The target was ribonuclease VapC from Actinomycetes, a member of a toxin family found in bacterial toxin–antitoxin systems. The site comprised parts of two helices, the loops and strands following them, and the N-terminus. The binder was an antibody Fv. All structures and outcomes were computed rather than measured, with each mutation assessed from the interface of a predicted complex.

Target sequence: MMTSPMLLDINVLVALSWDQHVHHGVAHERFAQLTEWSTCPVTEAGLVRVLMTESAVGRVVTGAEALGQLAALRTVTGWGFLHDDASLADSVIDLRVLMGRRQVTDLHLVNLAARNGRKLATFDAGLRESLVPADRAWVEVWSA

Starting Fv: VH: EVTLKESGPALVKPTQTLTLTCTFSGFSLSEGGAAVGWIRQPPGKALEWLANIYSSDNKYYNPSLKNRLTISKDTSKNQVVLTMTNMDPVDTATYYCARLLRRKLDVWGQGTMVTVSS VL: DIQMTQSPSSLSASVGDRVTITCLASEDVIYYLAWYQQKPGKAPKLLIYAISILQSGVPSRFSGSGSGTDYTLTISSLQPEDFATYYCQQSWRTPWTFGGGTKVEIK

The two are predicted to dock like this:
């Protein structure tokens, strides 16, 4: 099976970076099957924000620590950066499914991945299910 | 069947630039999901990773050698080229190229011995 | 840089013996640990990747285990063809690094 390069959703990046995350093991098991993988400005900013959220990670993480973890993650081989140049106004996915404000970032990431010929890797099966059938191929759901 | 083969000079004088070519078959760097790495081994010593190049054209170098190494690919010829400047007798080694797939070096070339001496 | 320290540097064993080789990483390499076998004059051959998964065509007498920073390669019943040097390698972070090698000699 040929490996496909993937844009990693915020929840995947968090799972890879935080060793007590419930999906830490599954995230690395699936990540090990990727030769190439990507971040973008939104997913990198999201990672830093979640790591600095005490209720999410169970301790105080300083900005310097969170930025250090992002920098270390980018030393993992196969990393590529997707510039944030995909507008929802010019989407390649069907945005008629946008019903609530909480979908906006998810749909942005799917559109960005699709524009770059890549899948979005995520733990969120609800995201994939919310897309029209033709667009679901742009999302790979990782599960335990 | 995946194969890789290294080619280049067997003897290089100190200060010269070494150019090695990896010619491979059974996979392509024109589609995502594959990469090629270079590894060397001085006689009787351990393996040392040198560089990787990915189908995306992303490149990674051993920091201890990064000012001396350049890696490139020609996807139409199924070739990867490594150059190493300012060669020194301590660089005498067998040089290998290998396919990188799913974060492992799963197929290696036979290696080419490069001796650096006056 | 993640340093990989192998022990022992060499060992002698008899055919049929159980052989264990240890690899210590200077920091957690998580899942990204491989073992290679190299016979004299030959290129390395991948035996195990992802700590414990055997590469296709590798005999089942080879196994890998470990977590965090401590990893082992085990040969459950040593065979004459297992005379070789064994290397661990991490592929978590650049630079990729190998252990110093363990030479296994058949007595």
């Amino acid at each position: 099976m040929m490996t496909s390069p993937m844009l990693l959703d915020i929840n995947v990046l968090v799972a890879l970076s935080w060793d007590q995350h419930v999906h830490h093991g599954v995230a690395h098991e699936r990540f090990a099957q990727l030769t190439e993988w990507s971040t973008c400005p939104v997913t990198e900013a999201g990672l830093v924000r979640v790591l600095m959220t005490e209720s999410a990670v169970g301790r105080v993480v300083t900005g310097a620590e969170a930025l250090g973890q992002l920098a270390a993650l980018r030393t993992v081989t196969g990393w590529g950066f997707l510039h944030d140049d995909a507008s929802l106004a010019d989407s390649v996915i069907d945005l008629r499914v946008l019903m609530g404000r909480r979908q906006v970032t998810d749909l942005h990431l799917v559109n960005l991945a699709a524009r770059n010929g890549r899948k979005l890797a995520t733990f969120d099966a609800g995201l994939r299910e919310s897309l029209v059938p033709a667009d679901r191929a742009w999302v790979e759901v990782w599960s335990a | 069947e995946v194969t890789l083969k290294e080619s280049g000079p067997a003897l290089v004088k100190p200060t010269q630039t070494l150019t090695l070519t990896c010619t491979f078959s059974g996979f392509s760097l024109s589609e995502g999901g594959a990469a090629v790495g270079w590894i060397r081994q001085p006689p009787g010593k351990a393996l040392e990773w040198l560089a990787n190049i990915y189908s995306s054209d992303n490149k990674y170098y051993n920091p201890s050698l990064k000012n001396r190494l350049t890696i490139s690919k020609d996807t139409s010829k199924n070739q990867v080229v490594l150059t190493m400047t300012n060669m020194d007798p301590v660089d005498t080694a067998t040089y290998y190229c290998a396919r990188l797939l799913r974060r492992k070096l799963d197929v290696w070339g036979q290696g080419t011995m490069v001796t650096v001496s006056s | 840089d993640i340093q990989m320290t192998q022990s022992p540097s060499s060992l002698s064993a008899s055919v049929g013996d159980r052989v264990t080789i240890t690899c210590l990483a200077s920091e957690d390499v998580i899942y990204y640990l491989a073992w290679y076998q190299q016979k004299p004059g030959k290129a390395p051959k991948l035996l195990i990747y992802a700590i414990s998964i055997l590469q296709s065509g590798v005999p089942s007498r080879f196994s890998g285990s470990g977590s965090g920073t401590d990893y082992t390669l085990t040969i459950s019943s040593l065979q004459p063809e297992d005379f070789a040097t064994y290397y661990c390698q991490q592929s978590w972070r650049t630079p990729w690094t190998f252990g110093g090698g363990t030479k296994v000699e058949i007595k």

Numbering is sequential along each chain. Binder residues carry the label VH or VL, and unlabelled residues belong to VapC. In the starting model, the VH loops lay mainly against A32–E36 and T77–W79, and the VL loops against H28–A32 and A72–T77. Each candidate was built on and compared with the template, the best design up to that point.

## Candidate 1: VH Y54H

VH Y54H, in CDR-H2, left predicted affinity about the same and was not adopted. The tyrosine had rested against T35, E36, T77 and G78 and hydrogen-bonded to T77, whereas the smaller histidine kept only the packing against T77. Several hydrogen bonds disappeared elsewhere, but new contacts, including a bond from VH R103 to the L34 backbone, may have offset the losses.

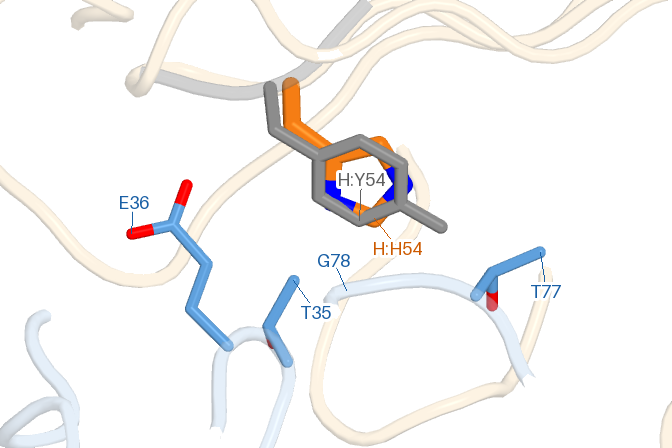
VH Y54H beside T35, E36, T77 and G78, with the old side chain in gray, the new one in orange and target residues in blue. Each close-up shows one of several predicted models, with close polar atoms joined by dashes; the text goes by what most predictions agree on, which may be fewer bonds.

## Candidate 2: VH N52Q

Predicted affinity was higher with VH N52Q, in CDR-H2, and this candidate became the template. The mutation lengthened an amide side chain by one methylene group, yet both residues only grazed T77. The one change elsewhere was the loss of a backbone hydrogen bond between VL T94 and T75, so the contacts did not explain the gain.

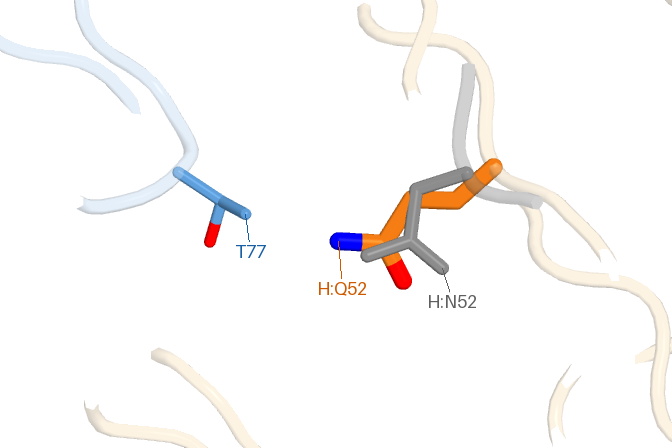
VH N52Q with target residue T77.

## Candidate 3: VL Y31R

The CDR-L1 mutation VL Y31R made little difference to predicted affinity, and the template was retained. Tyrosine had lain against E29 and A32, while arginine contacted H28 and E29 on the same helix. Placing a positive charge near the acidic E29 thus brought no evident benefit, even with added contacts between VH R102 and M1 and the return of the bond between VL T94 and T75.

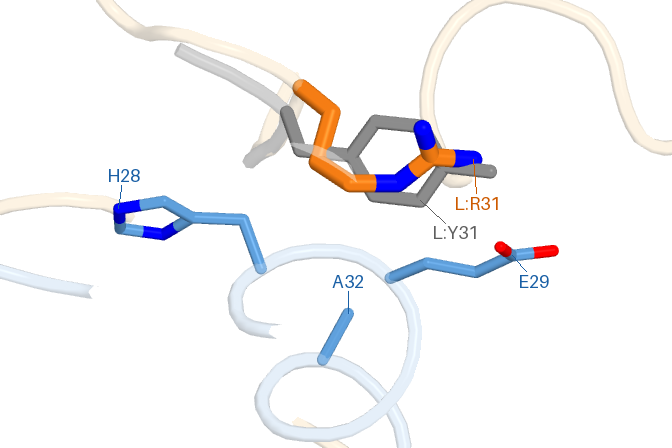
VL Y31R with target residues H28, E29 and A32.

## Candidate 4: VH Y60R

VH Y60R, in CDR-H2, gave higher predicted affinity and was carried forward. Tyrosine had packed against T77 and hydrogen-bonded to the backbones of G78 and W79. Arginine kept the bond to W79 and also lay against that residue, a pairing that suits a long, cationic hydrogen-bond donor.

Nearby, VH Y54 exchanged its T77 contacts for a bond to the G78 backbone. VH S55 gained a bond to E36 as VH G33 lost one, and VH R103 bonded to the F31 backbone. The benefit may have come from this wider rearrangement as much as from the arginine's own contacts.

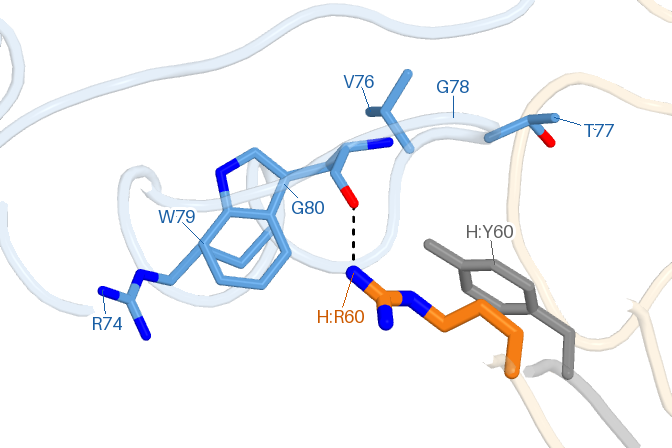
VH Y60R with target residues including T77, G78 and W79.

## Candidate 5: VH G33V

With VH G33V, in CDR-H1, predicted affinity was essentially unchanged, so glycine stayed. The main-chain hydrogen bond to T35, which needs no side chain, survived. Valine added a nonpolar contact with M2, but VH A34 lost its own contact there and VH S55 lost its bond to E36, suggesting an exchange with no net gain.

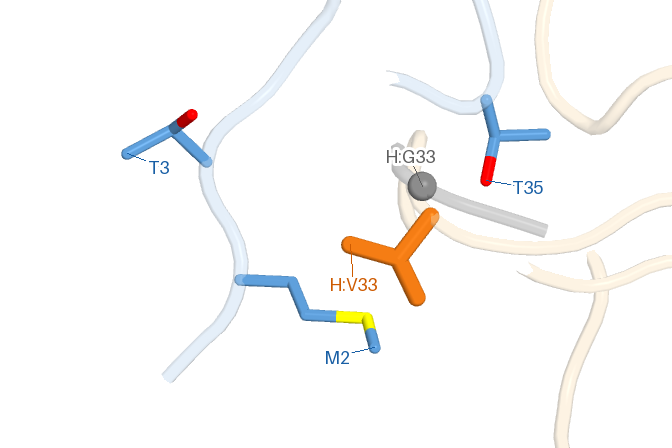
VH G33V with target residues M2, T3 and T35.

## Candidate 6: VL W92Q

Predicted affinity was far lower after VL W92Q, in CDR-L3, and the mutation was discarded. The indole had spanned H28, F31 and V76, a largely aromatic and nonpolar patch formed by two segments of VapC. Glutamine preserved the main-chain hydrogen bonds to T77 but none of this packing, which probably accounted for much of the drop. VL Y32 and VL R93 also lost bonds to the backbones of H28 and A72, respectively, and VH R60 no longer packed against W79.

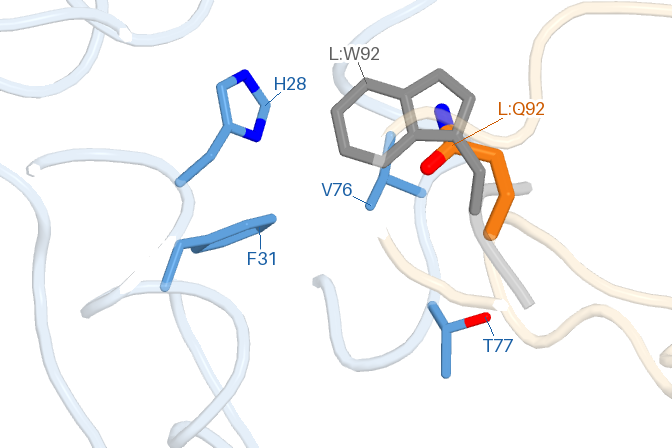
VL W92Q with target residues H28, F31, V76 and T77.

## Candidate 7: VH S56Y with VL W92H/R93Y

Combining VH S56Y in CDR-H2 with VL W92H/R93Y in CDR-L3 resulted in much lower predicted affinity, and none of the three was kept. VH Y56 reached P5, E36 and R118, and bonded to E36 through its backbone where serine had used its hydroxyl. VL H92 retained V76 and the main-chain bonds to T77, but its smaller ring lost H28 and F31. VL Y93 touched only V76, giving up the arginine's packing and hydrogen bonds at A72 and T75. The CDR-L3 losses were a plausible cause, although the three effects could not be separated.

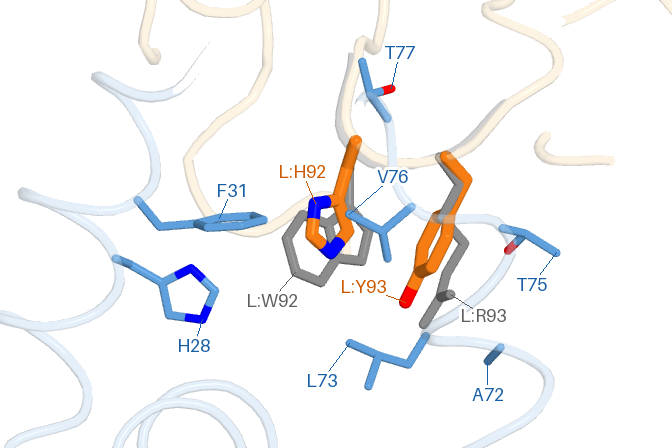
VL W92H/R93Y with target residues including H28, F31, A72, T75 and V76.

## Candidate 8: VL Y31I

VL Y31I, in CDR-L1, raised predicted affinity and entered the template. By this stage the tyrosine made only glancing contact with H28 and E29, whereas isoleucine settled against H28. Arginine had also reached H28 in an earlier template without benefit, so a compact, nonpolar side chain may have fitted this helix face better than a long, charged one.

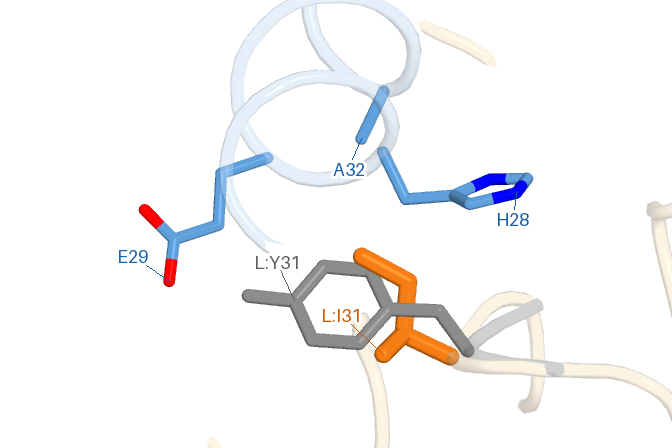
VL Y31I with target residues H28, E29 and A32.

## Candidate 9: VL W96L

The candidate carrying VL W96L, in CDR-L3, had higher predicted affinity and replaced the template. Tryptophan had both packed against T77 and hydrogen-bonded to it, while leucine scarcely reached it. Elsewhere, VH R102 gained a bond to the M1 backbone and VH S55 lost its bond to E36. A smaller side chain may have eased crowding, but the contacts alone did not account for the improvement.

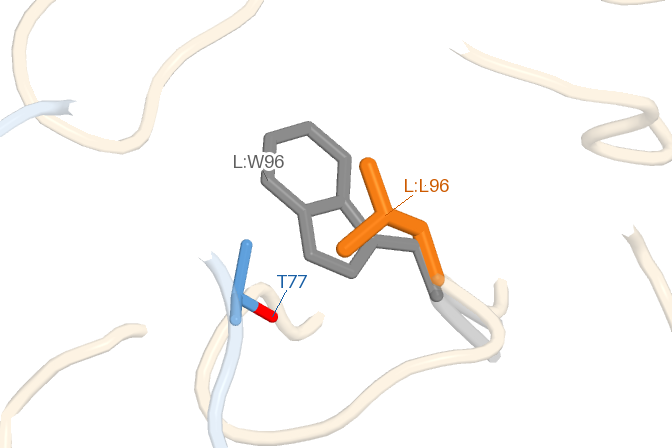
VL W96L with target residue T77.

## Candidate 10: VH L101P

No appreciable change in predicted affinity followed VH L101P, in CDR-H3, and leucine was retained. Leucine had merely brushed M2 and T35, and proline brushed only T35. The position appeared to contribute little directly and to tolerate proline's restriction of the backbone.

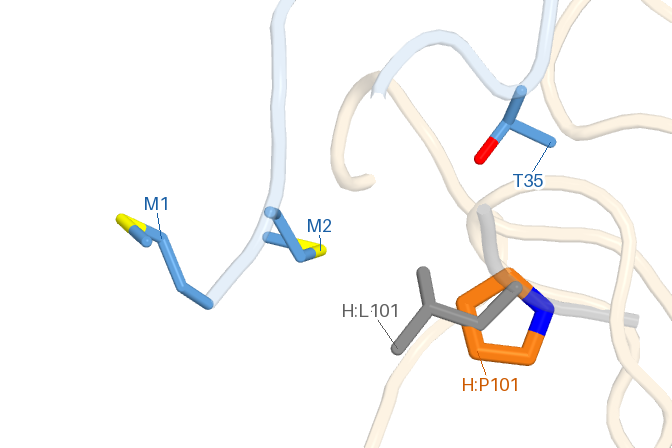
VH L101P with target residues M1, M2 and T35.

## Candidate 11: VH R60K with VL I53K/S91T

Together, VH R60K and VL I53K/S91T produced higher predicted affinity, and all three were carried forward. VH K60 preserved the positive charge and the hydrogen bond to the W79 backbone. VL position 53, in CDR-L2, had no persistent target contact with either side chain, and VL T91, in CDR-L3, kept serine's main-chain bond to T77.

The differences lay in other residues. VH R103 and VL L96 now packed against T77 and the VL R93 backbone bonded to it, while VH R103 lost its bond to the F31 backbone. A closer fit around T77 may explain the gain, which could not be assigned to any one mutation.

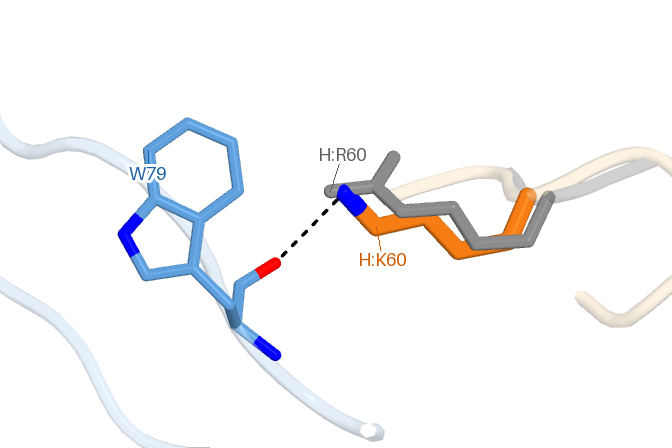
VH R60K with target residue W79.

## Candidate 12: VL W92Q

Introduced into the updated template, VL W92Q lowered predicted affinity and was rejected. As in candidate 6, the main-chain bonds to T77 persisted while the packing against H28, F31 and V76 vanished. This time no contacts were lost elsewhere, which strengthened the inference that the indole's own packing mattered.

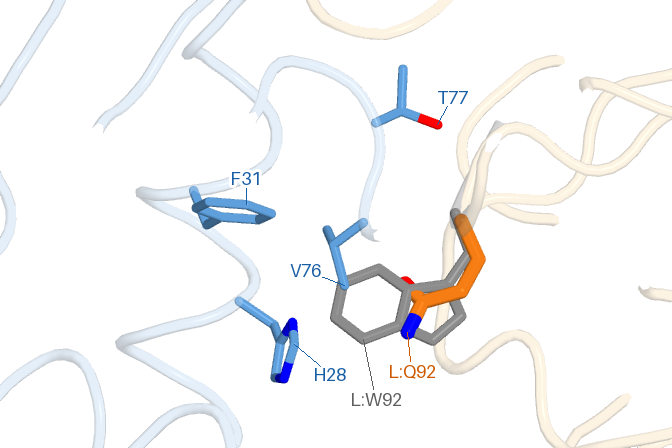
VL W92Q beside target residues H28, F31, V76 and T77.

## Candidate 13: VH S55G

Predicted affinity held roughly steady with VH S55G, in CDR-H2, and the template stood. Serine no longer bonded to E36 and, like glycine, made only marginal contact with it, so removing the side chain probably cost little. New packing of VH L100 against T35 and VH L101 against M2 brought no clear advantage.

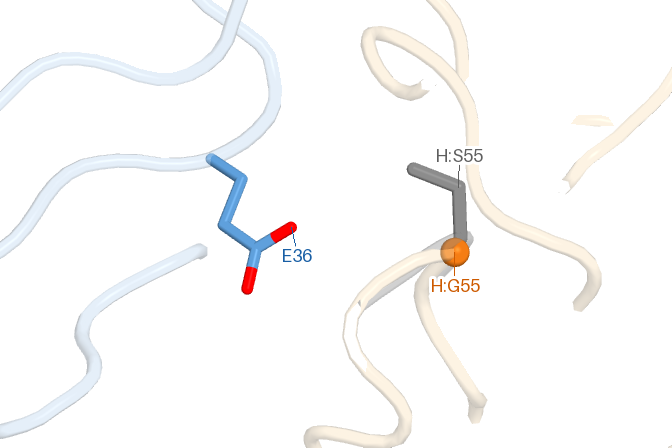
VH S55G with target residue E36.

## Candidate 14: VH L100W

VH L100W, in CDR-H3, roughly matched the template in predicted affinity and was not taken further. Where leucine had only skimmed T35 and T77, tryptophan hydrogen-bonded to the T35 backbone and lay against T77. VH K60 also gained packing against W79. However, VH R103 lost its bond to the L34 backbone, which, along with the cost of accommodating a bulky ring, may have cancelled these additions.

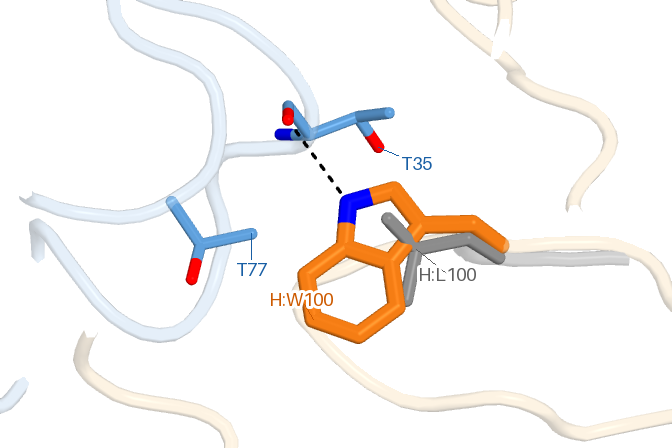
VH L100W with target residues T35 and T77.

## Candidate 15: VL I30N

After VL I30N, in CDR-L1, predicted affinity was much as before, and isoleucine remained. Both side chains packed against H28, suggesting that this contact did not require a hydrophobic residue. An added contact between VH L101 and M2 had no apparent effect.

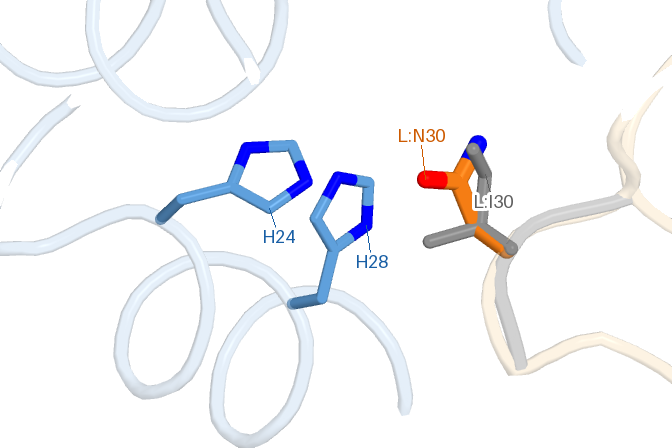
VL I30N with target residues H24 and H28.

## Final design and interface preferences

Candidate 11 was the best design overall. It carried VH N52Q/Y60K and VL Y31I/I53K/S91T/W96L, its interface was modelled with confidence, and its predicted affinity was far higher than that of the starting Fv.

Final Fv: VH: EVTLKESGPALVKPTQTLTLTCTFSGFSLSEGGAAVGWIRQPPGKALEWLAQIYSSDNKKYNPSLKNRLTISKDTSKNQVVLTMTNMDPVDTATYYCARLLRRKLDVWGQGTMVTVSS VL: DIQMTQSPSSLSASVGDRVTITCLASEDVIIYLAWYQQKPGKAPKLLIYAISKLQSGVPSRFSGSGSGTDYTLTISSLQPEDFATYYCQQTWRTPLTFGGGTKVEIK

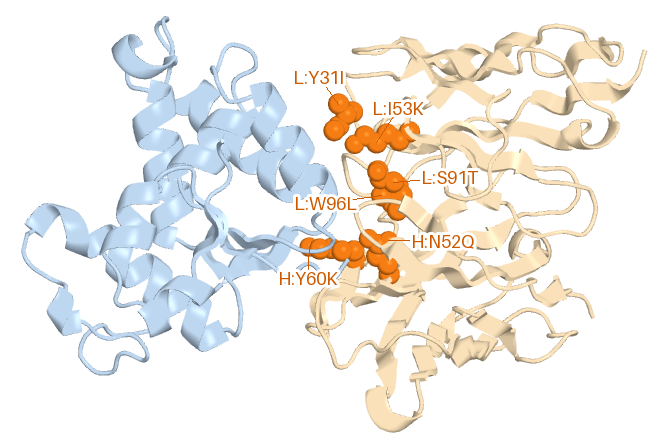
The final complex, with VapC in pale blue, the Fv in pale orange and the side chains that differ from the start as orange spheres.

The predictions most clearly favored tryptophan at VL position 92, covering H28, F31 and V76. Around it, aromatic VL Y32 engaged H28, F31 and A32, and the long, polar side chain of VL R93 bonded to A72 and T75. The CDR-L3 backbone and VH R103 held T77, while VH Y54, VH S56 and VH R102 engaged T35 and E36. A cationic hydrogen-bond donor was preferred at VH position 60, facing the W79 backbone, and aliphatic side chains outperformed the original aromatics at VL positions 31 and 96. Glutamine was favored at VH position 52 for reasons that remained unclear.

The predictions argued against glutamine at VL position 92, and against the combination that shrank this ring while removing VL R93. They offered no reward for extra bulk at VH positions 33 and 100 or for arginine near E29. Overall, they favored a binder that kept the H28–F31–V76 patch covered and fitted closely around T77 over one that simply added contacts.